Researcher: The surface this nanobody covers is a patch of loops, helices and strands on a DUF1353 domain-containing protein from unclassified Caudoviricetes.

The target is MNVVVGYVDVPQMEPMPFTDRYMTVRDISVKYSIDGDQYHLVIPSGFVTDGASIPMVCWQIIGTPYSPRFIQAAIVHDYMCDNDWEVDLMSIIFRELLKLNNVSNDKAELMYRAVHAYMS

The starting nanobody is QVQLVESGGGPVEAGGSLRLSCAASGRIDDNYILAWFRQAPGKEREFLSVLPWGGPLASIADSVKGRFTMSRDPAKITVYLQMNGLKPEDTAVYYCAARDMVYGRTRGDPSVYDDWGQGTQVTVSS

Structure prediction before any mutation:
Amino acid sequence: MNVVVGYVDVPQMEPMPFTDRYMTVRDISVKYSIDGDQYHLVIPSGFVTDGASIPMVCWQIIGTPYSPRFIQAAIVHDYMCDNDWEVDLMSIIFRELLKLNNVSNDKAELMYRAVHAYMS
Amino acid sequence: QVQLVESGGGPVEAGGSLRLSCAASGRIDDNYILAWFRQAPGKEREFLSVLPWGGPLASIADSVKGRFTMSRDPAKITVYLQMNGLKPEDTAVYYCAARDMVYGRTRGDPSVYDDWGQGTQVTVSS
Repeated sequence: MNVVVGYVDVPQMEPMPFTDRYMTVRDISVKYSIDGDQYHLVIPSGFVTDGASIPMVCWQIIGTPYSPRFIQAAIVHDYMCDNDWEVDLMSIIFRELLKLNNVSNDKAELMYRAVHAYMS
Repeated sequence: QVQLVESGGGPVEAGGSLRLSCAASGRIDDNYILAWFRQAPGKEREFLSVLPWGGPLASIADSVKGRFTMSRDPAKITVYLQMNGLKPEDTAVYYCAARDMVYGRTRGDPSVYDDWGQGTQVTVSS
């Protein structure tokens, strides 16, 4: 399937004091297409995330899931994992979001393979 | 809370096909997650498939992958389980279930589902 991410909000997060977690303070919209058909994913404000869906090998490549370059992709991936989204789709969206945040194609592909294998 | 009503069960010969339907009523939004389970006599409920209402693709359990598919019709607020190549071991009561968003991964755990249909019997003869 051919997945294109056409739009994504800049995430707005706040840390949750005395925890390893962050919470969204605004909705995050992701607009994407699958083979030309349009879809809209909305992550609601109040979504709590700790990056647990990102395997440790990815953290060694990118640092934390909350680094400015990767936080958007990590939040979206955590939400999709928590809500039982299909593994191929969520892994592809993760890769495409990394590319939108100027992660190199080679690094984004490596991270795609890592999250896909971890979620399978 | 949503109300779920399954239909489409019944007797079928081995190798045959059935399509189960689960119509949802009440409040449903894109954060709801719908799933199919089954329970054979004397066994625990077995996870079959799951679809986030806002998402286009379902996940299917390995035990039935390639034979079962899950889909939805947003206009009818209905999800379907298409079952092909049915075997006698597929004989069970089939349940539709729904849950709201949760923190953390809970795939296949029936205890996190808040809303359940009454079930529909599928009986596969040899």

Where do they meet?

Modeller: Every structure and binding effect here is computed, not measured in a laboratory. The binder's CDR1 meets target Tyr79 and Asn83, CDR2 covers target Asp84, Trp85 and their neighbours, and CDR3 reaches target Asp50, Asp82, Asp84 and Met119. Numbering is sequential along each chain, with no antibody scheme.

Researcher: I'm worried V50I might wreck binding. Should I be?

Modeller: Yes, binding is predicted to worsen sharply. Val50 in CDR2 rests against target Asp84, and with isoleucine no reliable binding arrangement emerges. There may be no room for the extra carbon.

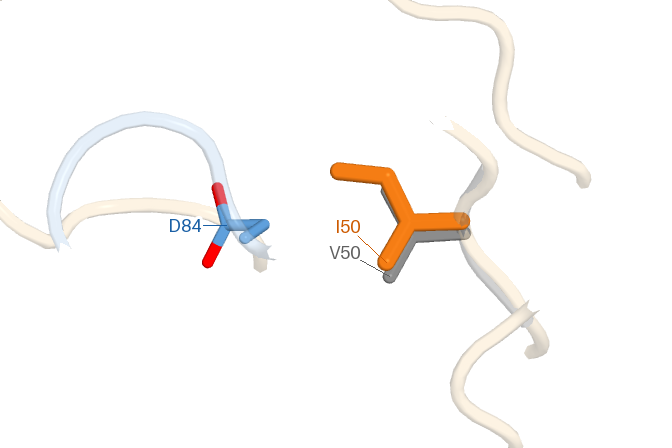
V50I beside target Asp84, with the old side chain gray, the new one orange and target residues blue. Here and below, any dashes link polar atoms that lie close in one sampled model; the text counts only contacts that most of the models share.

Researcher: Would ordering R99A give me a better binder than I have now?

Modeller: No, a much worse one is predicted. Arg99 in CDR3 forms a salt bridge with target Asp84. Alanine has neither the charge nor the reach for that, which probably explains why the complex becomes uncertain.

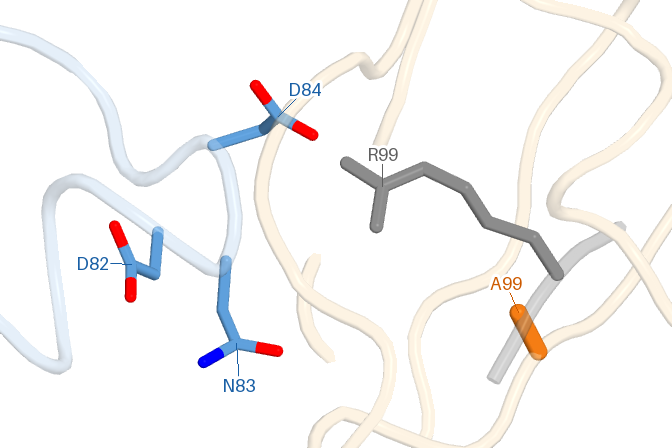
R99A with target Asp82, Asn83 and Asp84.

Researcher: How does Y103F look for binding?

Modeller: Unremarkable, with predicted binding about unchanged. Tyr103 in CDR3 lies against target Val48 and hydrogen-bonds to Asp50. Phenylalanine lacks the hydroxyl for that bond but touches target Arg21, Val48 and Thr49, which may compensate. The starting design remains the baseline.

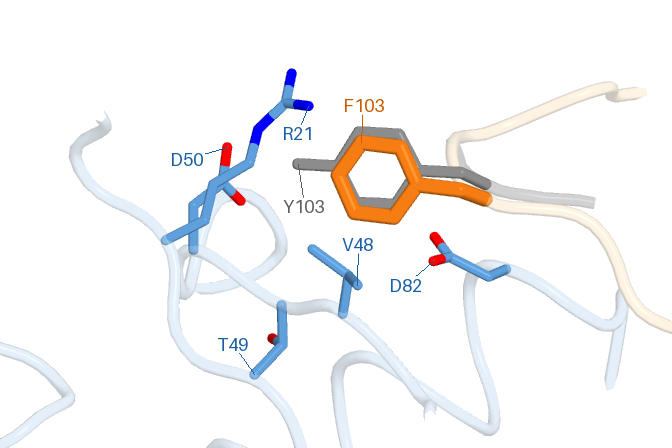
Y103F with target Arg21, Val48, Thr49 and Asp50.

Researcher: Should I worry about Y113D?

Modeller: Yes, predicted binding falls steeply. Tyr113 in CDR3 only grazes target Asp84, yet the variant cannot be placed with confidence. The new aspartate might repel that acidic residue, or the ring might be supporting CDR3.

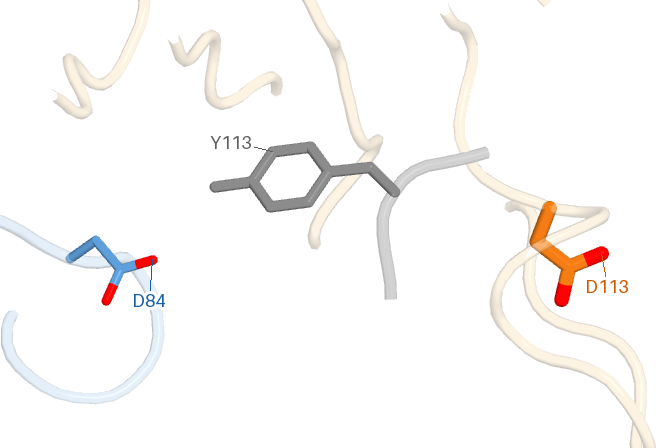
Y113D laid onto the earlier design's pose, near target Asp84.

Researcher: Would I33V give me a better binder?

Modeller: Yes, a better one is predicted, and it becomes the baseline. Both isoleucine and valine at this CDR1 position sit against target Asn83, so the contacts don't explain the gain. The shorter branched side chain may simply fit more comfortably.

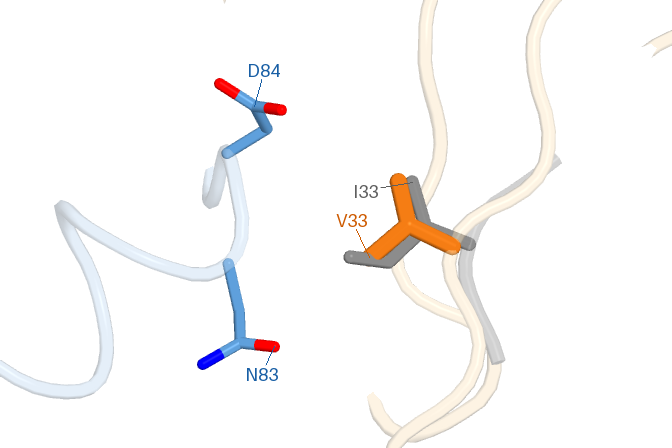
I33V with target Asn83 and Asp84.

Researcher: On that baseline, how does P56S look?

Modeller: Poor; modelled binding deteriorates greatly. Pro56 in CDR2 nestles against target Tyr39, Trp85 and Leu89. Serine keeps target Tyr39 and gains packing and a hydrogen bond with Tyr32, but leaves Trp85 and Leu89. The polar bond seems a poor substitute for that hydrophobic contact.

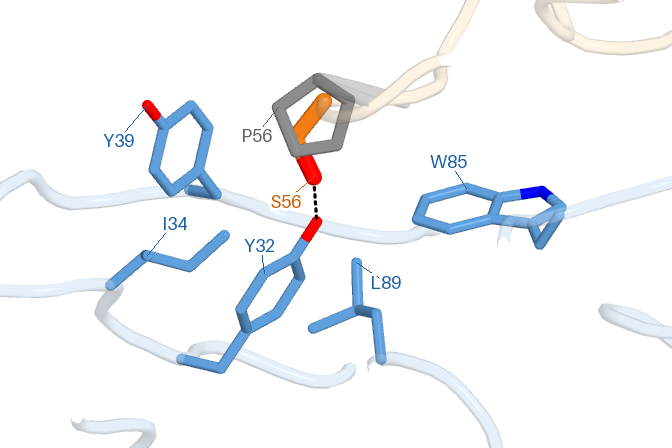
P56S with target Tyr32, Tyr39, Trp85 and Leu89.

Researcher: Could S59V/R107Y wreck binding?

Modeller: Yes, it is predicted to get far worse. Ser59 in CDR2 brushes target Asp84, Trp85 and Glu86, while Arg107 in CDR3 just reaches Asp84. The variant has no dependable pose, and this trial cannot separate the two edits.

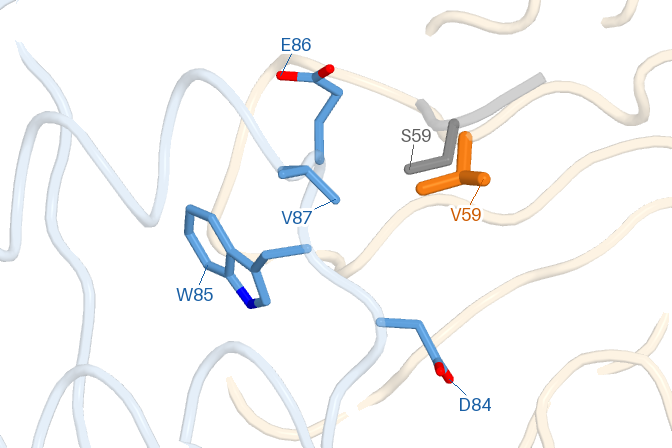
S59V with target Asp84, Trp85, Glu86 and Val87.

Researcher: Would ordering Y113N improve on what I have?

Modeller: No, expect a worse binder. Asparagine gives up the tyrosine's light touch on target Asp84, and binder Gly104 loses its backbone hydrogen bond to target Asp82. Since a neutral replacement also hurts, charge alone seems insufficient to explain this position. The ring may help shape CDR3.

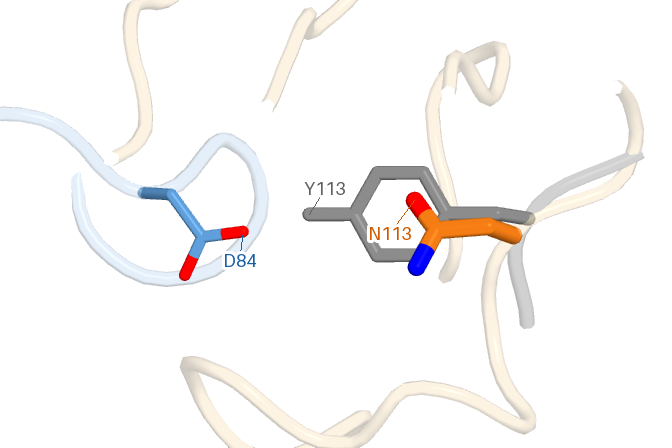
Y113N near target Asp84.

Researcher: How does M101S look?

Modeller: Promising: predicted binding improves, so it joins I33V in the baseline. Met101 in CDR3 lies across target Phe47, Tyr79 and Asn83. Serine trades that packing for a hydrogen bond to Asn83, suggesting that a small polar group suits this amide better than a long, flexible hydrophobic one.

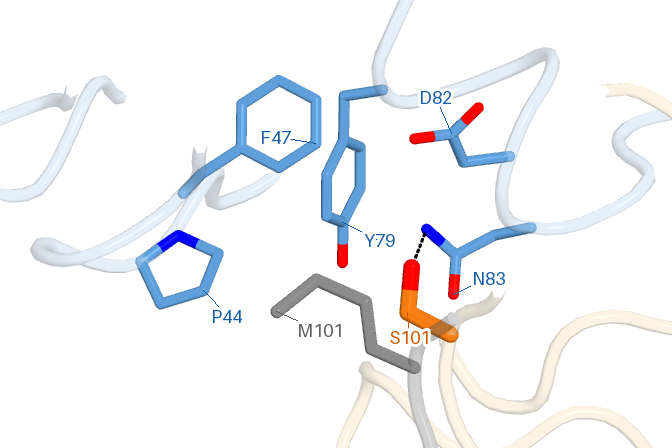
M101S with target Phe47, Tyr79 and Asn83.

Researcher: Is V102A a reason to worry?

Modeller: No, it seems to leave predicted binding alone. Val102 in CDR3 skims target Asp82, whereas alanine makes no lasting contact. Binder Arg105 also comes away from target Cys81, apparently at little cost. The baseline keeps valine.

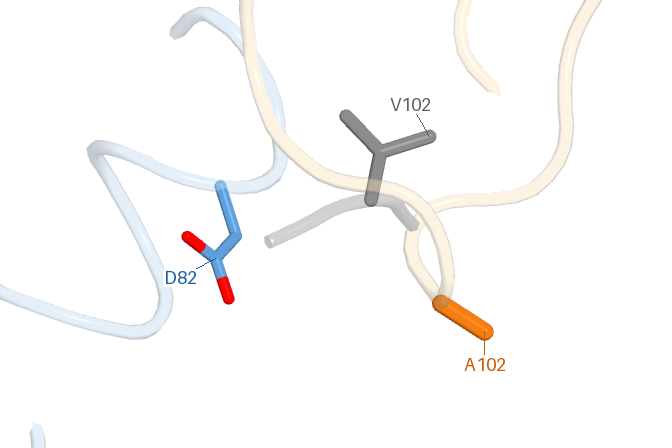
V102A near target Asp82.

Researcher: Would D109E get me a better binder?

Modeller: No, an equivalent one is predicted. Neither aspartate nor the longer glutamate at this CDR3 position consistently touches the target, and the charge is unchanged. Binder Arg105 loses its packing against target Met119 without evident penalty. The edit is not kept.

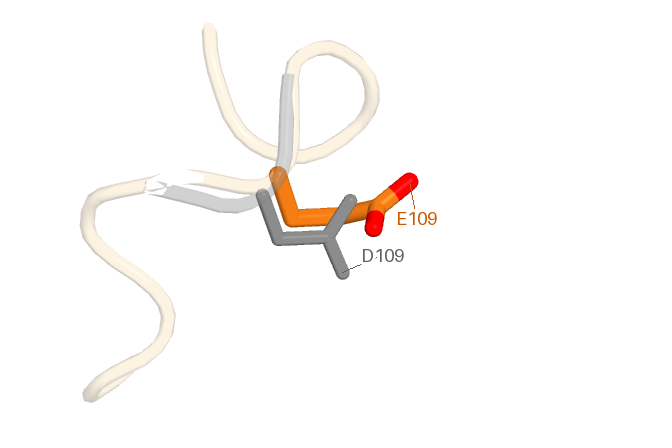
D109E, with no target residue close enough to draw.

Researcher: What is the outlook for P56A?

Modeller: Poor, with a large predicted loss. Alanine keeps target Tyr39 but, like serine, loses Trp85 and Leu89. The binder backbone at Ala56 and Gly54 gains hydrogen bonds to target Tyr32, and binder Ser101 engages target Tyr79, while binder Val33 leaves target Asn83. Again, new bonds apparently cannot replace proline's packing, or perhaps its rigidity.

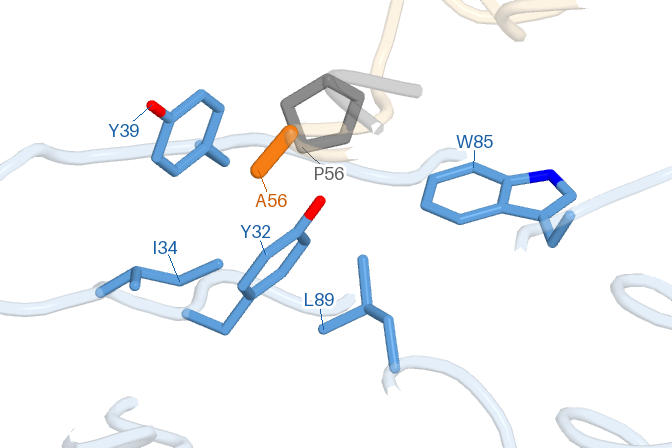
P56A with target Tyr32, Tyr39, Trp85 and Leu89.

Researcher: I'm worried D100E/R105K might harm binding. Should I be?

Modeller: No, the pair is predicted to enhance it, and both CDR3 edits enter the baseline. Binder position 100 has no stable target contact before or after. Binder Arg105 touches target Cys81 and Met119 and hydrogen-bonds to the backbones of Tyr118 and Met119; lysine keeps only the Tyr118 bond and Met119 packing.

Elsewhere, binder Val102 gains a backbone-to-backbone hydrogen bond with target Asp82, and binder Arg107 gains a salt bridge to target Asp84 and a hydrogen bond to its backbone. The loop may settle more favorably, though neither edit can be credited alone.

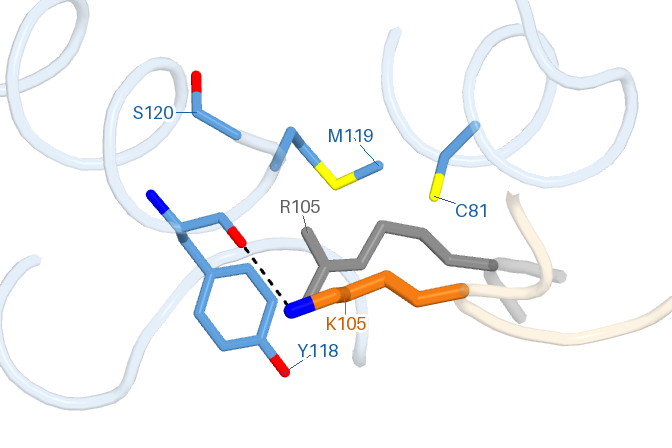
R105K with target Cys81, Tyr118 and Met119.

Researcher: Would adding D30Y make a better binder?

Modeller: No, a worse one is predicted. Asp30 in CDR1 lightly touches target Tyr79 and Asn83, whereas tyrosine leans on target Val42. Binder Arg107 loses its hydrogen bond to the backbone of target Asp84, so the bulky ring may shift the binder's seating.

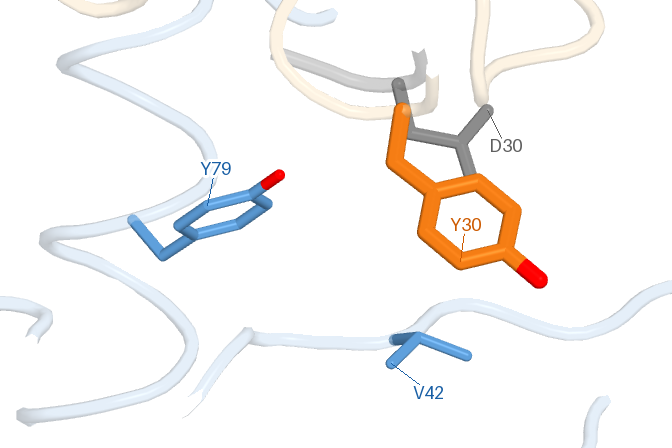
D30Y with target Val42 and Tyr79.

Researcher: How does P52T/S59Y look for binding?

Modeller: Poor; predicted binding deteriorates severely. In CDR2, Pro52 fits against target Asn83, Asp84 and Trp85, and Ser59 grazes target Trp85 and Glu86. No convincing complex emerges with both edits. Losing proline's ring, adding tyrosine's bulk, or both could be responsible.

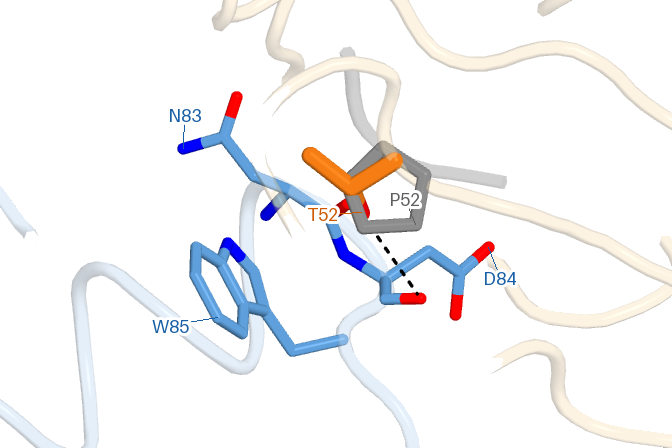
P52T with target Asn83, Asp84 and Trp85.

Researcher: Should G55V concern me?

Modeller: Yes, binding is expected to weaken greatly. Gly55 in CDR2 hardly meets target Trp85, while valine presses against it. Binder Pro56 then loses target Trp85 and Leu89, and binder Pro52 loses target Asn83. Valine seems to displace the loop, and new packing by binder Pro56 and Tyr103 does not make up for it.

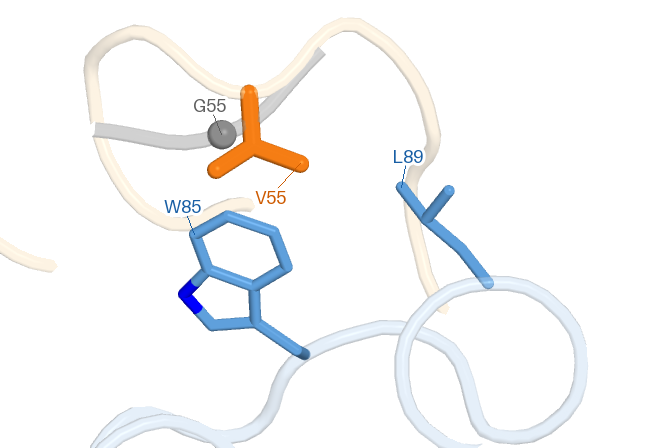
G55V with target Trp85 and Leu89.

Researcher: Would ordering G54L get me a better binder?

Modeller: No, the prediction is a worse one. Leucine turns this CDR2 glycine's faint contact with target Trp85 into packing, and binder Pro56 gains target Ile34. However, binder Val102 loses its backbone bond with target Asp82. Added bulk here may disturb how CDR3 sits.

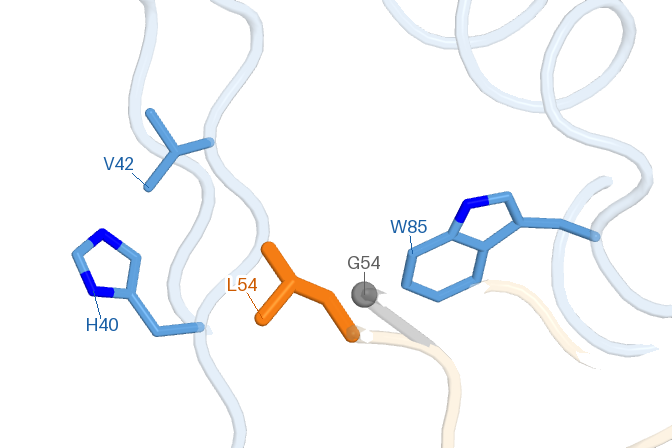
G54L with target His40, Val42 and Trp85.

Researcher: How does V50T/S101P look?

Modeller: Poor, with far weaker binding predicted. Binder Thr50 keeps valine's packing on target Asp84 and adds a hydrogen bond to its backbone. Binder Pro101 rests on target Tyr79 but cannot make serine's bond to Asn83.

Binder Arg99 and Val102 pick up bonds to target Asn83, yet binder Asn31 loses its bond to target Tyr79, and binder Pro52 leaves target Asn83 and Asp84. The rearrangement apparently costs more than it gains, and either edit could be responsible.

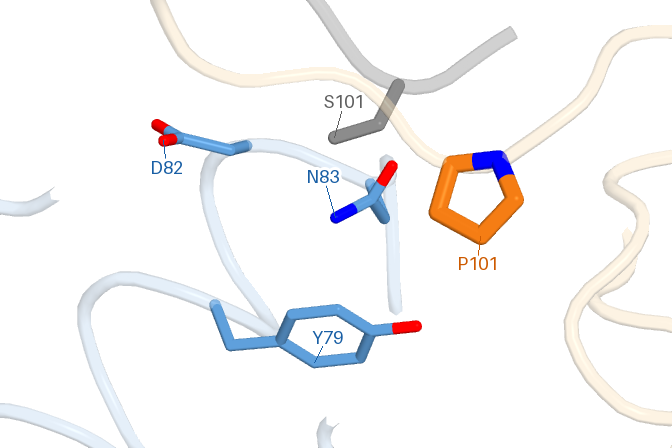
S101P with target Tyr79, Asp82 and Asn83.

Researcher: Which design is best overall?

Modeller: The one carrying I33V/D100E/M101S/R105K. It is predicted to bind far better than the start, with a confidently modelled interface.

Its sequence is QVQLVESGGGPVEAGGSLRLSCAASGRIDDNYVLAWFRQAPGKEREFLSVLPWGGPLASIADSVKGRFTMSRDPAKITVYLQMNGLKPEDTAVYYCAARESVYGKTRGDPSVYDDWGQGTQVTVSS

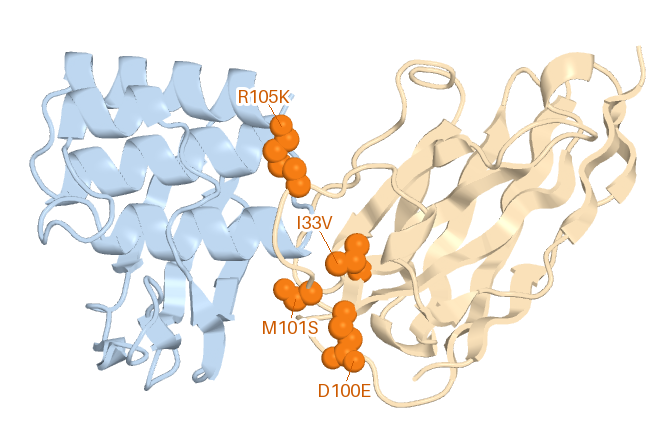
The final complex, with the target pale blue, the binder pale orange and side chains that differ from the start as orange spheres.

Researcher: What does this target want from a binder?

Modeller: The predictions favor a close fit around target Asp82 through Trp85. Target Asp84 takes positive charge from binder Arg99 and Arg107, with binder Val50 alongside. Target Asn83 suits a compact valine at binder position 33 and a hydrogen-bonding serine at 101, while target Asp82 pairs with the CDR3 backbone. Binder Pro52 and Pro56 supply rigid rings against target Trp85, with Pro56 also covering Tyr39 and Leu89. Binder Glu100 and Lys105 are favored as a pair, and positions 102, 103 and 109 tolerate the modest edits tried.

The predictions argue against enlarging binder Val50, Gly54 or Gly55, putting tyrosine at 30, or giving up Pro56, Arg99 or the Tyr113 ring. They favor preserving the loops' fit over adding a local contact that disturbs it.